# Building a Binder Against DNA Polymerase V

The target was DNA polymerase V, or possibly one domain of it.

Target sequence: MPRTADIYAAFVAAIQLNPKGYRYLSTDSFIEKLREFNWHYTREDANAWIERYQKDFADKTTDGSDNRYWILCNMGRVQ

Starting binder, the first template: SLFRRIMRLSLPEIERLVFRLYRALDIVERAIDRSRSPRERRRLKRLLRRYQDILFPSMQAFDKKAAQEAAAAAAAQ

Computed backbone of the complex, before any changes:
Amino acid sequence: MPRTADIYAAFVAAIQLNPKGYRYLSTDSFIEKLREFNWHYTREDANAWIERYQKDFADKTTDGSDNRYWILCNMGRVQ
Amino acid sequence: SLFRRIMRLSLPEIERLVFRLYRALDIVERAIDRSRSPRERRRLKRLLRRYQDILFPSMQAFDKKAAQEAAAAAAAQ
């Protein structure tokens, strides 16, 4: 049975660092990491979780896809 | 916000909070798995959501506070 704490672990594991030094992830990369923890989220579930719990990540998607491109912004901001 | 309130705690205090939440979530998750009543399952899922609403900000706060303290220590070098 998957554990609730593993959702956050999957999110952290999905974060990448680009050559310009900022942190990002796609919705699908989060879903992939969740599957590794036996969590099965739809894109809707994953996007809702990020919106609810990861307010420092901004949706910078350019093509209207539900496979969103999330970038860490406001690193010093308290939610 | 709950996150700002948690950020006022020390790292050991946040760690203890997270540990207690893990134990509570484990109990609720097992109860959901064993539930035979749709009404009971809905009640337990609402409780699970309430614990998640505390857990995830707590884990984020731990990581943020740990990073802030590490940065402060590095700057003092």
């Amino acid at each position: 049975m998957p554990r609730t704490a593993d959702i956050y672990a999957a999110f952290v594991a999905a974060i990448q660092l680009n050559p310009k030094g900022y942190r990002y992830l796609s919705t699908d990369s989060f879903i992939e990491k969740l599957r590794e923890f036996n969590w099965h989220y739809t894109r809707e579930d994953a996007n809702a979780w990020i919106e609810r719990y990861q307010k420092d990540f901004a949706d910078k998607t350019t093509d209207g896809s539900d496979n969103r491109y999330w970038i860490l912004c406001n690193m010093g901001r308290v939610q | 916000s709950l996150f700002r309130r948690i950020m006022r705690l020390s790292l050991p205090e946040i760690e203890r909070l997270v540990f207690r939440l893990y134990r509570a979530l484990d109990i609720v998750e097992r109860a959901i798995d064993r539930s035979r009543s749709p009404r009971e399952r809905r009640r337990l899922k609402r409780l699970l959501r309430r614990y998640q609403d505390i857990l995830f900000p707590s884990m984020q706060a731990f990581d943020k506070k740990a990073a802030q303290e590490a940065a402060a220590a590095a700057a003092a070098q």

Nothing here was measured in a lab: the structures were computed, and so was each outcome, called from a structure prediction model's interface score.

## Helices 2 and 3 beside T4 and A5

The first mutant carried a single swap in the binder's helix 3, L55Y. It was far superior to the starting design by the score, so L55Y was carried forward in the new template. In the starting model, the binder's L55 only grazed the target's T4 and A5; the new tyrosine lay firmly against both. Nearby, the binder's E29 came to rest on R3 and I32 on M1, while the side chain of D33 hydrogen-bonded to the backbone of M1. One contact went the other way, as the binder's M59 lost touch with A5. A likely reason for the gain is size: tyrosine's large aromatic ring has more surface to offer than leucine.

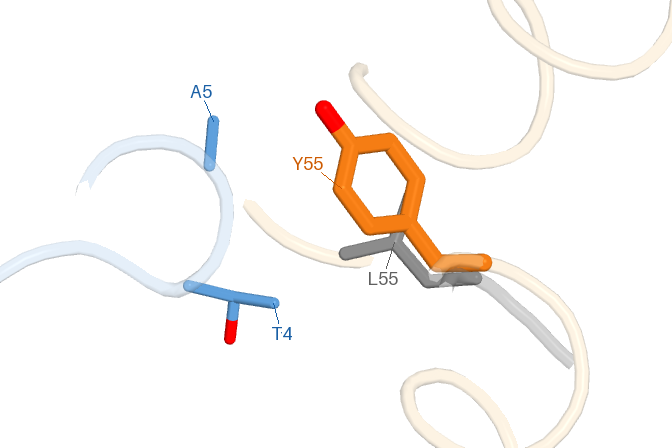
Close-up of L55Y beside the target's T4 and A5, with the old side chain in gray, the new one in orange and the target's residues in blue. Each close-up shows one of several predicted models, with close polar atoms joined by dashes; a bond that most other predictions lack is treated as absent in the text.

Next came Y22F, in the binder's helix 2. By the score, this mutant was level with the template, which stayed as it was. Y22 had rested on the target's A5, and F22 did the same. The swap removed only a hydroxyl group, and that group had made no listed hydrogen bond to the target. An aromatic ring beside a small alanine was probably all this spot had been using.

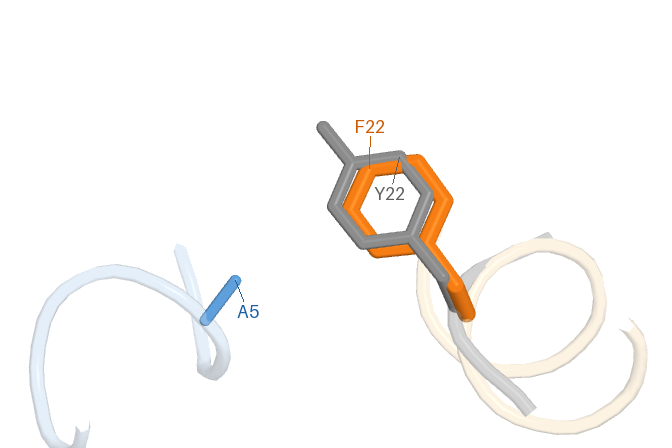
Close-up of Y22F beside the target's A5.

## Along helix 3, from R52 to the tail

The next mutant made two swaps in helix 3, D53Y/M59Y. The modelled interface deteriorated severely, and the template was kept. D53 had formed a salt bridge with the target's R52 and a hydrogen bond to its Y53. Y53 on the binder merely lay against R52, with neither polar link. At position 59, tyrosine touched the target's Y8 much as methionine had, but the binder's F56 lost its own contact with Y8. New contacts from L48 to M1 and from P57 to the target's Y53 did not make up the difference. Losing a negative charge opposite an arginine probably hurt, although the pair could not show how much each swap contributed.

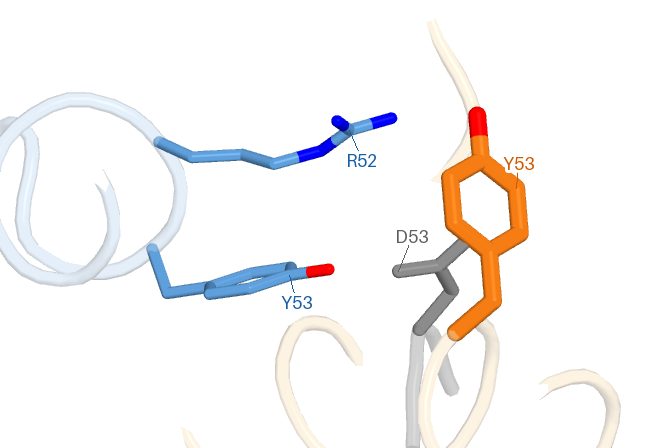
Close-up of D53Y beside the target's R52 and Y53.

A72E placed a charged residue near the far end of helix 3. The score hardly moved, and the template was unchanged. Neither A72 nor E72 had a steady contact with the target, so there was little for the swap to strengthen or break. Even a change from a small, nonpolar side chain to a charged one made no real difference there.

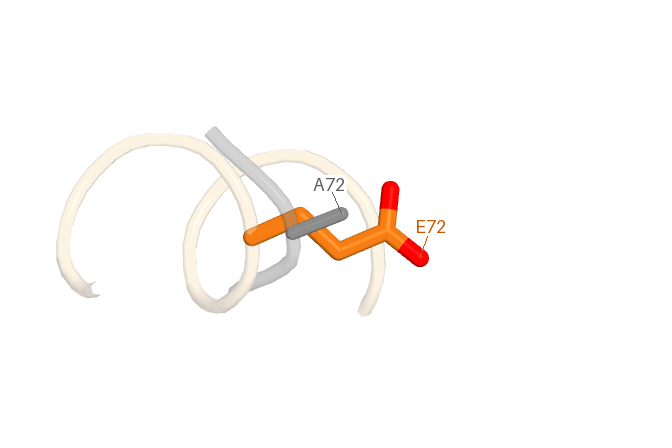
Close-up of A72E, with no target residue near enough to be drawn.

## Around the target's first residues

The next mutant joined one swap in helix 2 to one in helix 3, R30Q/L48E. It was inferior by the score, a plain loss though not among the largest, and neither swap was kept. The binder's R30 had sat close to the target's R3, two positive charges side by side, and Q30 only skimmed R3. L48 had brushed M1 and T4, while E48 reached only the edge of T4. Around them, E29 and I32 came away from M1, and D33 gave up its hydrogen bond to M1's backbone, though it still rested on that residue. A charged glutamate may have suited the space near nonpolar M1 less well than leucine, but the pair left the blame undivided.

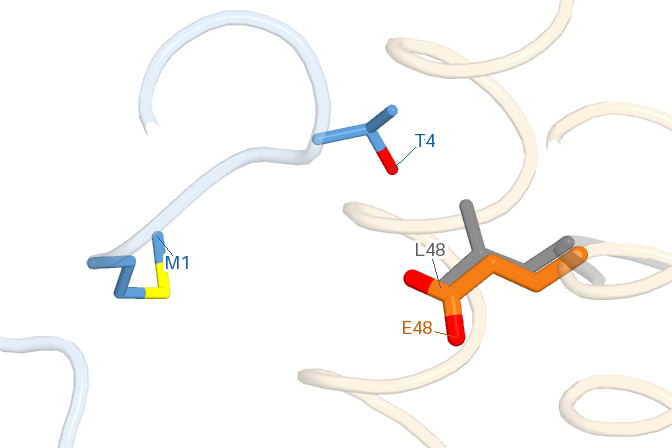
Close-up of L48E beside the target's M1 and T4.

E29Q/F56I changed helix 2 and helix 3 together. This mutant was far inferior to the template, which stayed in place. In the template, E29 lay against M1 and R3 and hydrogen-bonded to T4, both to its side chain and to its backbone. F56 was surrounded by T4, I7, Y8, W49 and the target's Y53. With both residues changed, the model no longer gave a placement that could be trusted, so no new contacts could be read. The mutant had lost a negative charge at one site and an aromatic ring at the other, and either loss might have been enough.

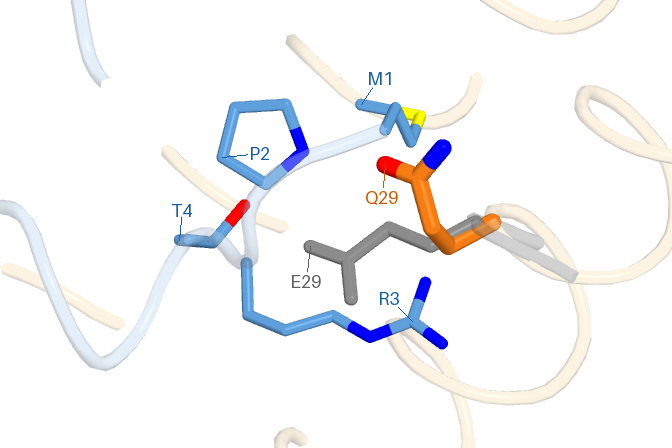
Close-up of E29Q, with the variant laid onto the earlier design's pose, near the target's M1, R3 and T4.

E29L then tested position 29 alone. The modelled interface again deteriorated severely, and E29 remained in the template. The model could not place this mutant reliably either. What the template stood to lose was clear: the contacts with M1 and R3 and the two hydrogen bonds to T4. Leucine is close to glutamate in size but has no charge and cannot hydrogen-bond through its side chain, which probably explains the fall.

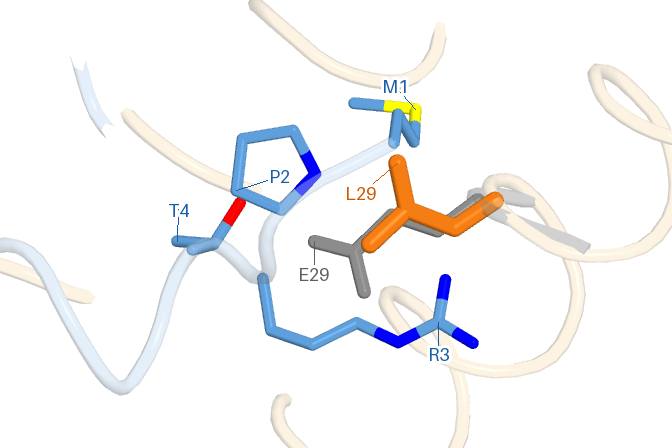
Close-up of E29L, with the variant laid onto the earlier design's pose, near the target's M1, R3 and T4.

## The aromatic cluster at F56

F56P changed a single residue in the middle of helix 3. By the score it was far inferior, and the template kept its phenylalanine. F56 had touched five target residues, T4, I7, Y8, W49 and Y53, and the model offered no dependable arrangement once it was gone. Proline has no aromatic ring, and it also tends to disrupt a helix. Either effect could have caused the loss, so this mutant alone did not prove that the ring was essential.

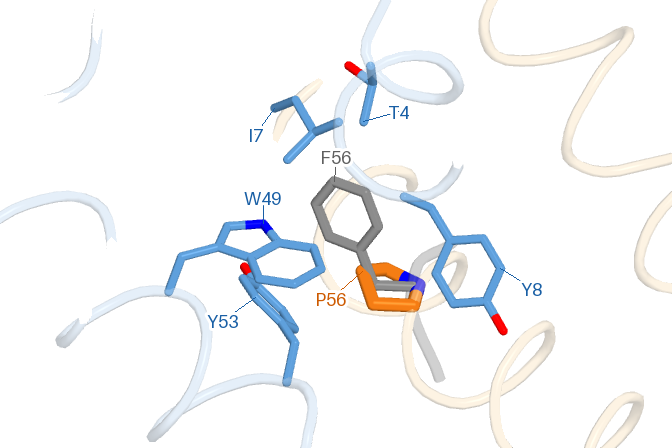
Close-up of F56P beside the target's T4, I7, Y8, W49 and Y53.

F56L/Q60M put a gentler swap at the same site and added a second one farther along helix 3. The result was still far inferior by the score, and neither swap was adopted. L56 held on to T4, Y8, W49 and the target's Y53 but lost I7. M60, like Q60 before it, made only marginal contact with Y8, Y53 and Q54, and the binder's D63 no longer lay against Y8. Leucine is greasy but not aromatic, so it may have been a poorer partner for the rings of Y8, W49 and Y53. The contribution of Q60M could not be separated.

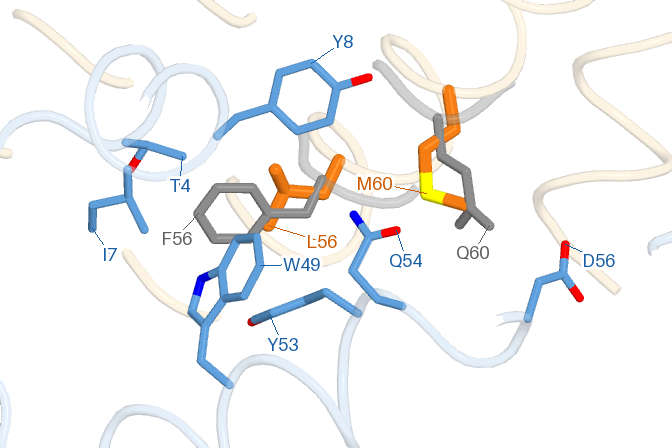
Close-up of F56L and Q60M beside target residues including Y8, W49, Y53 and Q54.

Q52K/F56L paired the same leucine with a different helix 3 neighbor. Once more the modelled interface was far worse, and the template did not change. Q52 had rested on the target's T4 and hydrogen-bonded to it, while F56 had filled its usual place among the aromatic residues. No trustworthy pose came back for the mutant. Losing the ring at 56 was a plausible cause, since F56L had also been present in the previous poor result, but lysine's added positive charge could have contributed.

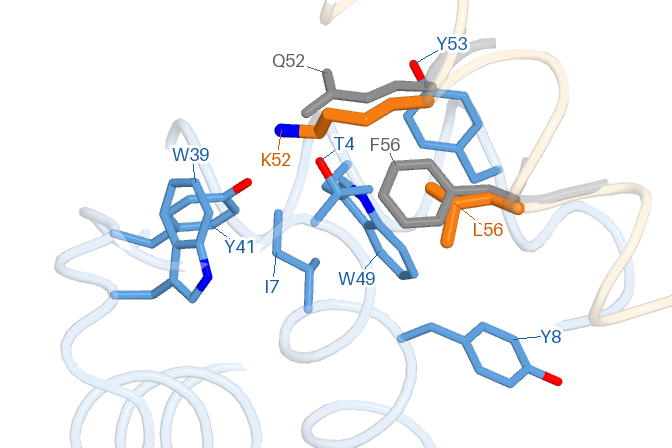
Close-up of F56L and Q52K, with the variant laid onto the earlier design's pose, near target residues including T4, Y8, W49 and Y53.

## The tail again, and R3

A76S sat almost at the end of helix 3. The mutant matched the template by the score, and the template stood. Neither the alanine nor the serine had a steady contact with the target. A small polar group in place of a small nonpolar one, away from the interface, gave the model little reason to change its prediction.

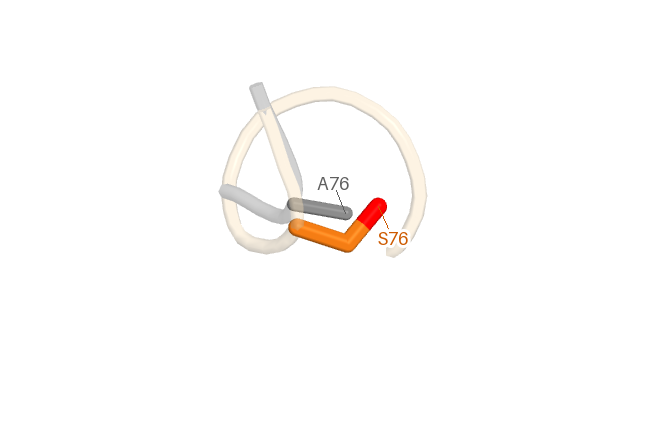
Close-up of A76S, with no target residue near enough to be drawn.

R30T returned to helix 2, this time with no partner. The score showed no real change, and R30 stayed. The binder's arginine had been near the target's R3, and T30 only skimmed that residue. Two like charges seldom help each other, so removing one might have been expected to pay, yet no gain appeared. The contacts did not show why. The result did suggest that R30's charge was dispensable, which made L48E the likelier source of the earlier loss with R30Q, though glutamine and threonine are not the same test.

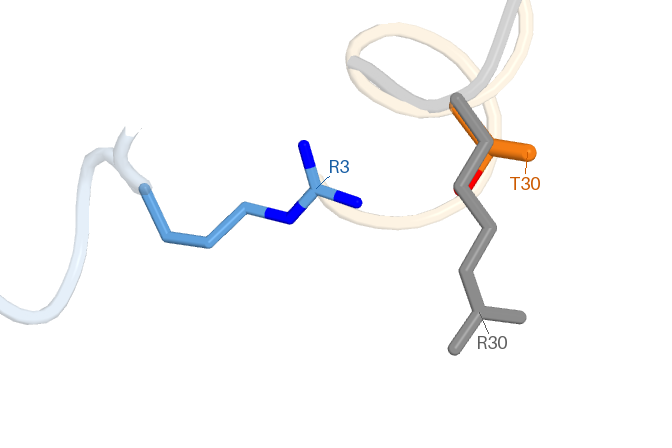
Close-up of R30T beside the target's R3.

## Helix 3 near Y8, Y53 and Q54

Y22F/Q60N combined a swap seen before with a new one. This mutant was superior by the score, a clear step though smaller than the one from L55Y, and both swaps entered the template. F22 rested on A5, as Y22 had. Q60 had only skirted Y8, Y53, Q54 and D56, whereas the side chain of N60 hydrogen-bonded to the backbone of the target's Y53 and also to Q54. Because Y22F had made no difference by itself on the same template, the gain pointed to Q60N. Asparagine's shorter polar side chain probably suited this spot better.

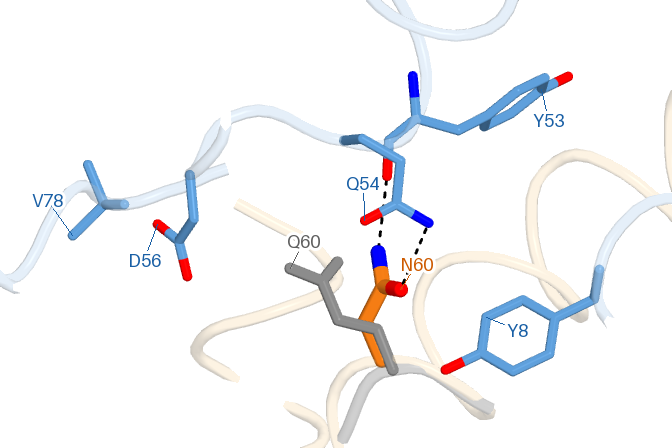
Close-up of Q60N beside target residues including Y8, Y53 and Q54.

D63N was a small change on paper, one turn of helix farther along. The modelled interface deteriorated severely, and D63 was retained. The aspartate had lain against the target's Y8 and hydrogen-bonded to it; with asparagine, no pose was reliable enough to read. Asparagine is nearly the same size and still polar, so the missing negative charge was the obvious suspect. The contacts with Y8 alone, however, did not explain so large a drop.

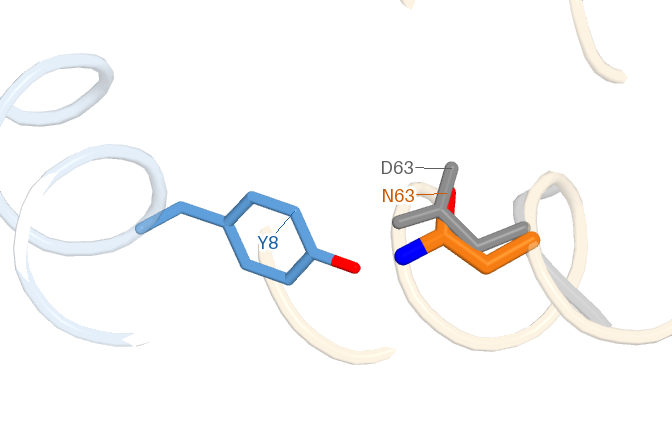
Close-up of D63N, with the variant laid onto the earlier design's pose, near the target's Y8.

## F56 and D53 revisited

L48Q/F56I changed two helix 3 positions. It was far inferior by the score, and the template was left alone. L48 had made slight contact with M1 and T4, and F56 had its five partners; the mutant had no dependable pose to compare. Isoleucine is nonpolar but lacks a ring, which again fitted a need for an aromatic residue at 56. Any effect of L48Q stayed hidden within the pair.

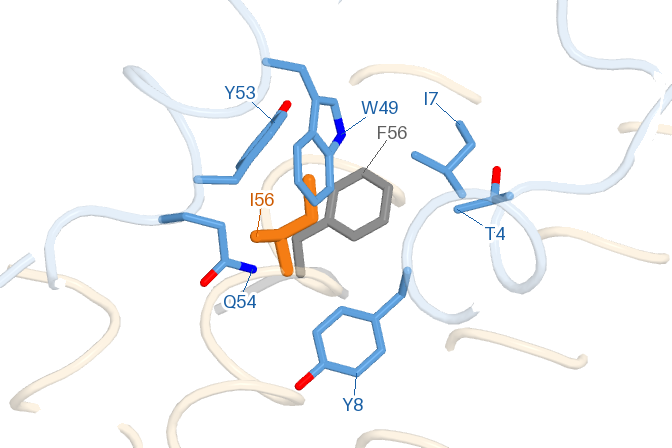
Close-up of F56I, with the variant laid onto the earlier design's pose, near target residues including I7, Y8, W49 and Y53.

S1G/F56I moved the partner swap to the loop at the start of the binder. The score fell just as heavily into the far inferior range, and neither swap was taken up. S1 had no steady contact with the target, so F56I was the more likely cause, through the same missing ring. No reliable pose was available to confirm it.

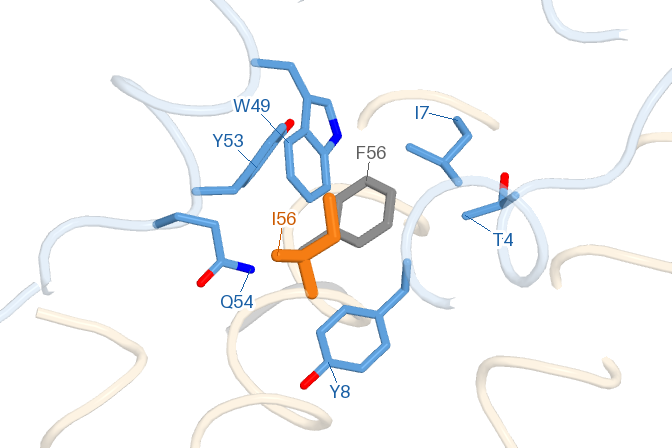
Close-up of F56I from the mutant with S1G, with the variant laid onto the earlier design's pose, near target residues including I7, Y8, W49 and Y53.

S1Q/D53E also paired the first residue with a helix 3 position. The mutant proved far inferior, and D53 was kept. The whole pose shifted, and E53 had no steady contact with the target, so both the salt bridge with R52 and the hydrogen bond to the target's Y53 were gone. Glutamate keeps the negative charge but is longer, which suggested that length mattered here as well as charge. Q1 touched nothing steadily, as S1 had, though the pairing left some doubt.

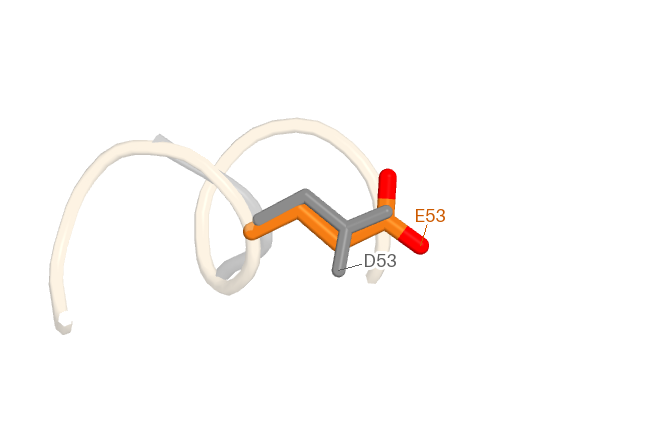
Close-up of D53E, with the old binder laid onto the new pose and no target residue near enough to be drawn.

D53Q tested the position alone. Its modelled interface was also far worse, and the template kept D53. No confident placement emerged, so only the template's contacts could be judged: the salt bridge with R52 and the hydrogen bond to Y53. Glutamine is both neutral and longer than aspartate, so it could not have kept the salt bridge.

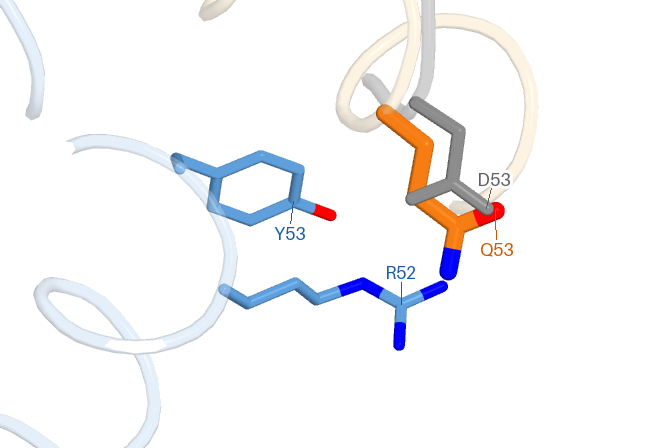
Close-up of D53Q, with the variant laid onto the earlier design's pose, near the target's R52 and Y53.

## The finished complex

The best design overall was the template carrying L55Y, Y22F and Q60N, and it was far superior to the starting design by the score.

Final binder: SLFRRIMRLSLPEIERLVFRLFRALDIVERAIDRSRSPRERRRLKRLLRRYQDIYFPSMNAFDKKAAQEAAAAAAAQ

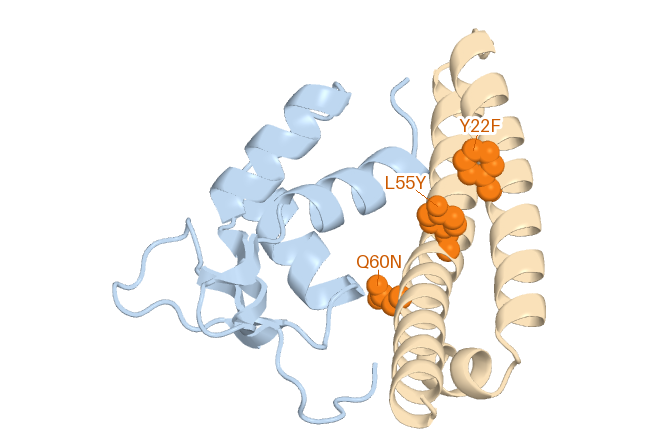
The whole final complex, with the target in pale blue, the binder in pale orange and the side chains that differ from the start as orange spheres.

## What this target wants from a binder

The predictions favored an aromatic residue at the center of helix 3. F56 sat among T4, I7, Y8, W49 and Y53 of the target, and every mutant with leucine, isoleucine or proline there was far inferior. Only proline was tried alone, so the case for a ring was strong but not closed. Tyrosine at 55, against T4 and A5, gave the largest predicted gain, and an aromatic residue at 22 suited A5 with or without its hydroxyl.

Acidic residues were favored at three places. D53 paired with R52, and the results there favored a side chain both negative and short. E29 held M1, R3 and T4, and leucine was a poor substitute. D63 met Y8, and even asparagine was predicted to be costly. At position 60, asparagine was preferred for its hydrogen bonds to Y53 and Q54.

The predictions advised against giving up the ring at 56 or the acids at 29, 53 and 63. They also urged caution with a negative charge at 48, where the evidence came only from a pair. R30 tolerated threonine, and the tail positions 72 and 76 tolerated change without improving the modelled interface, so effort was better spent on the residues that touched the target.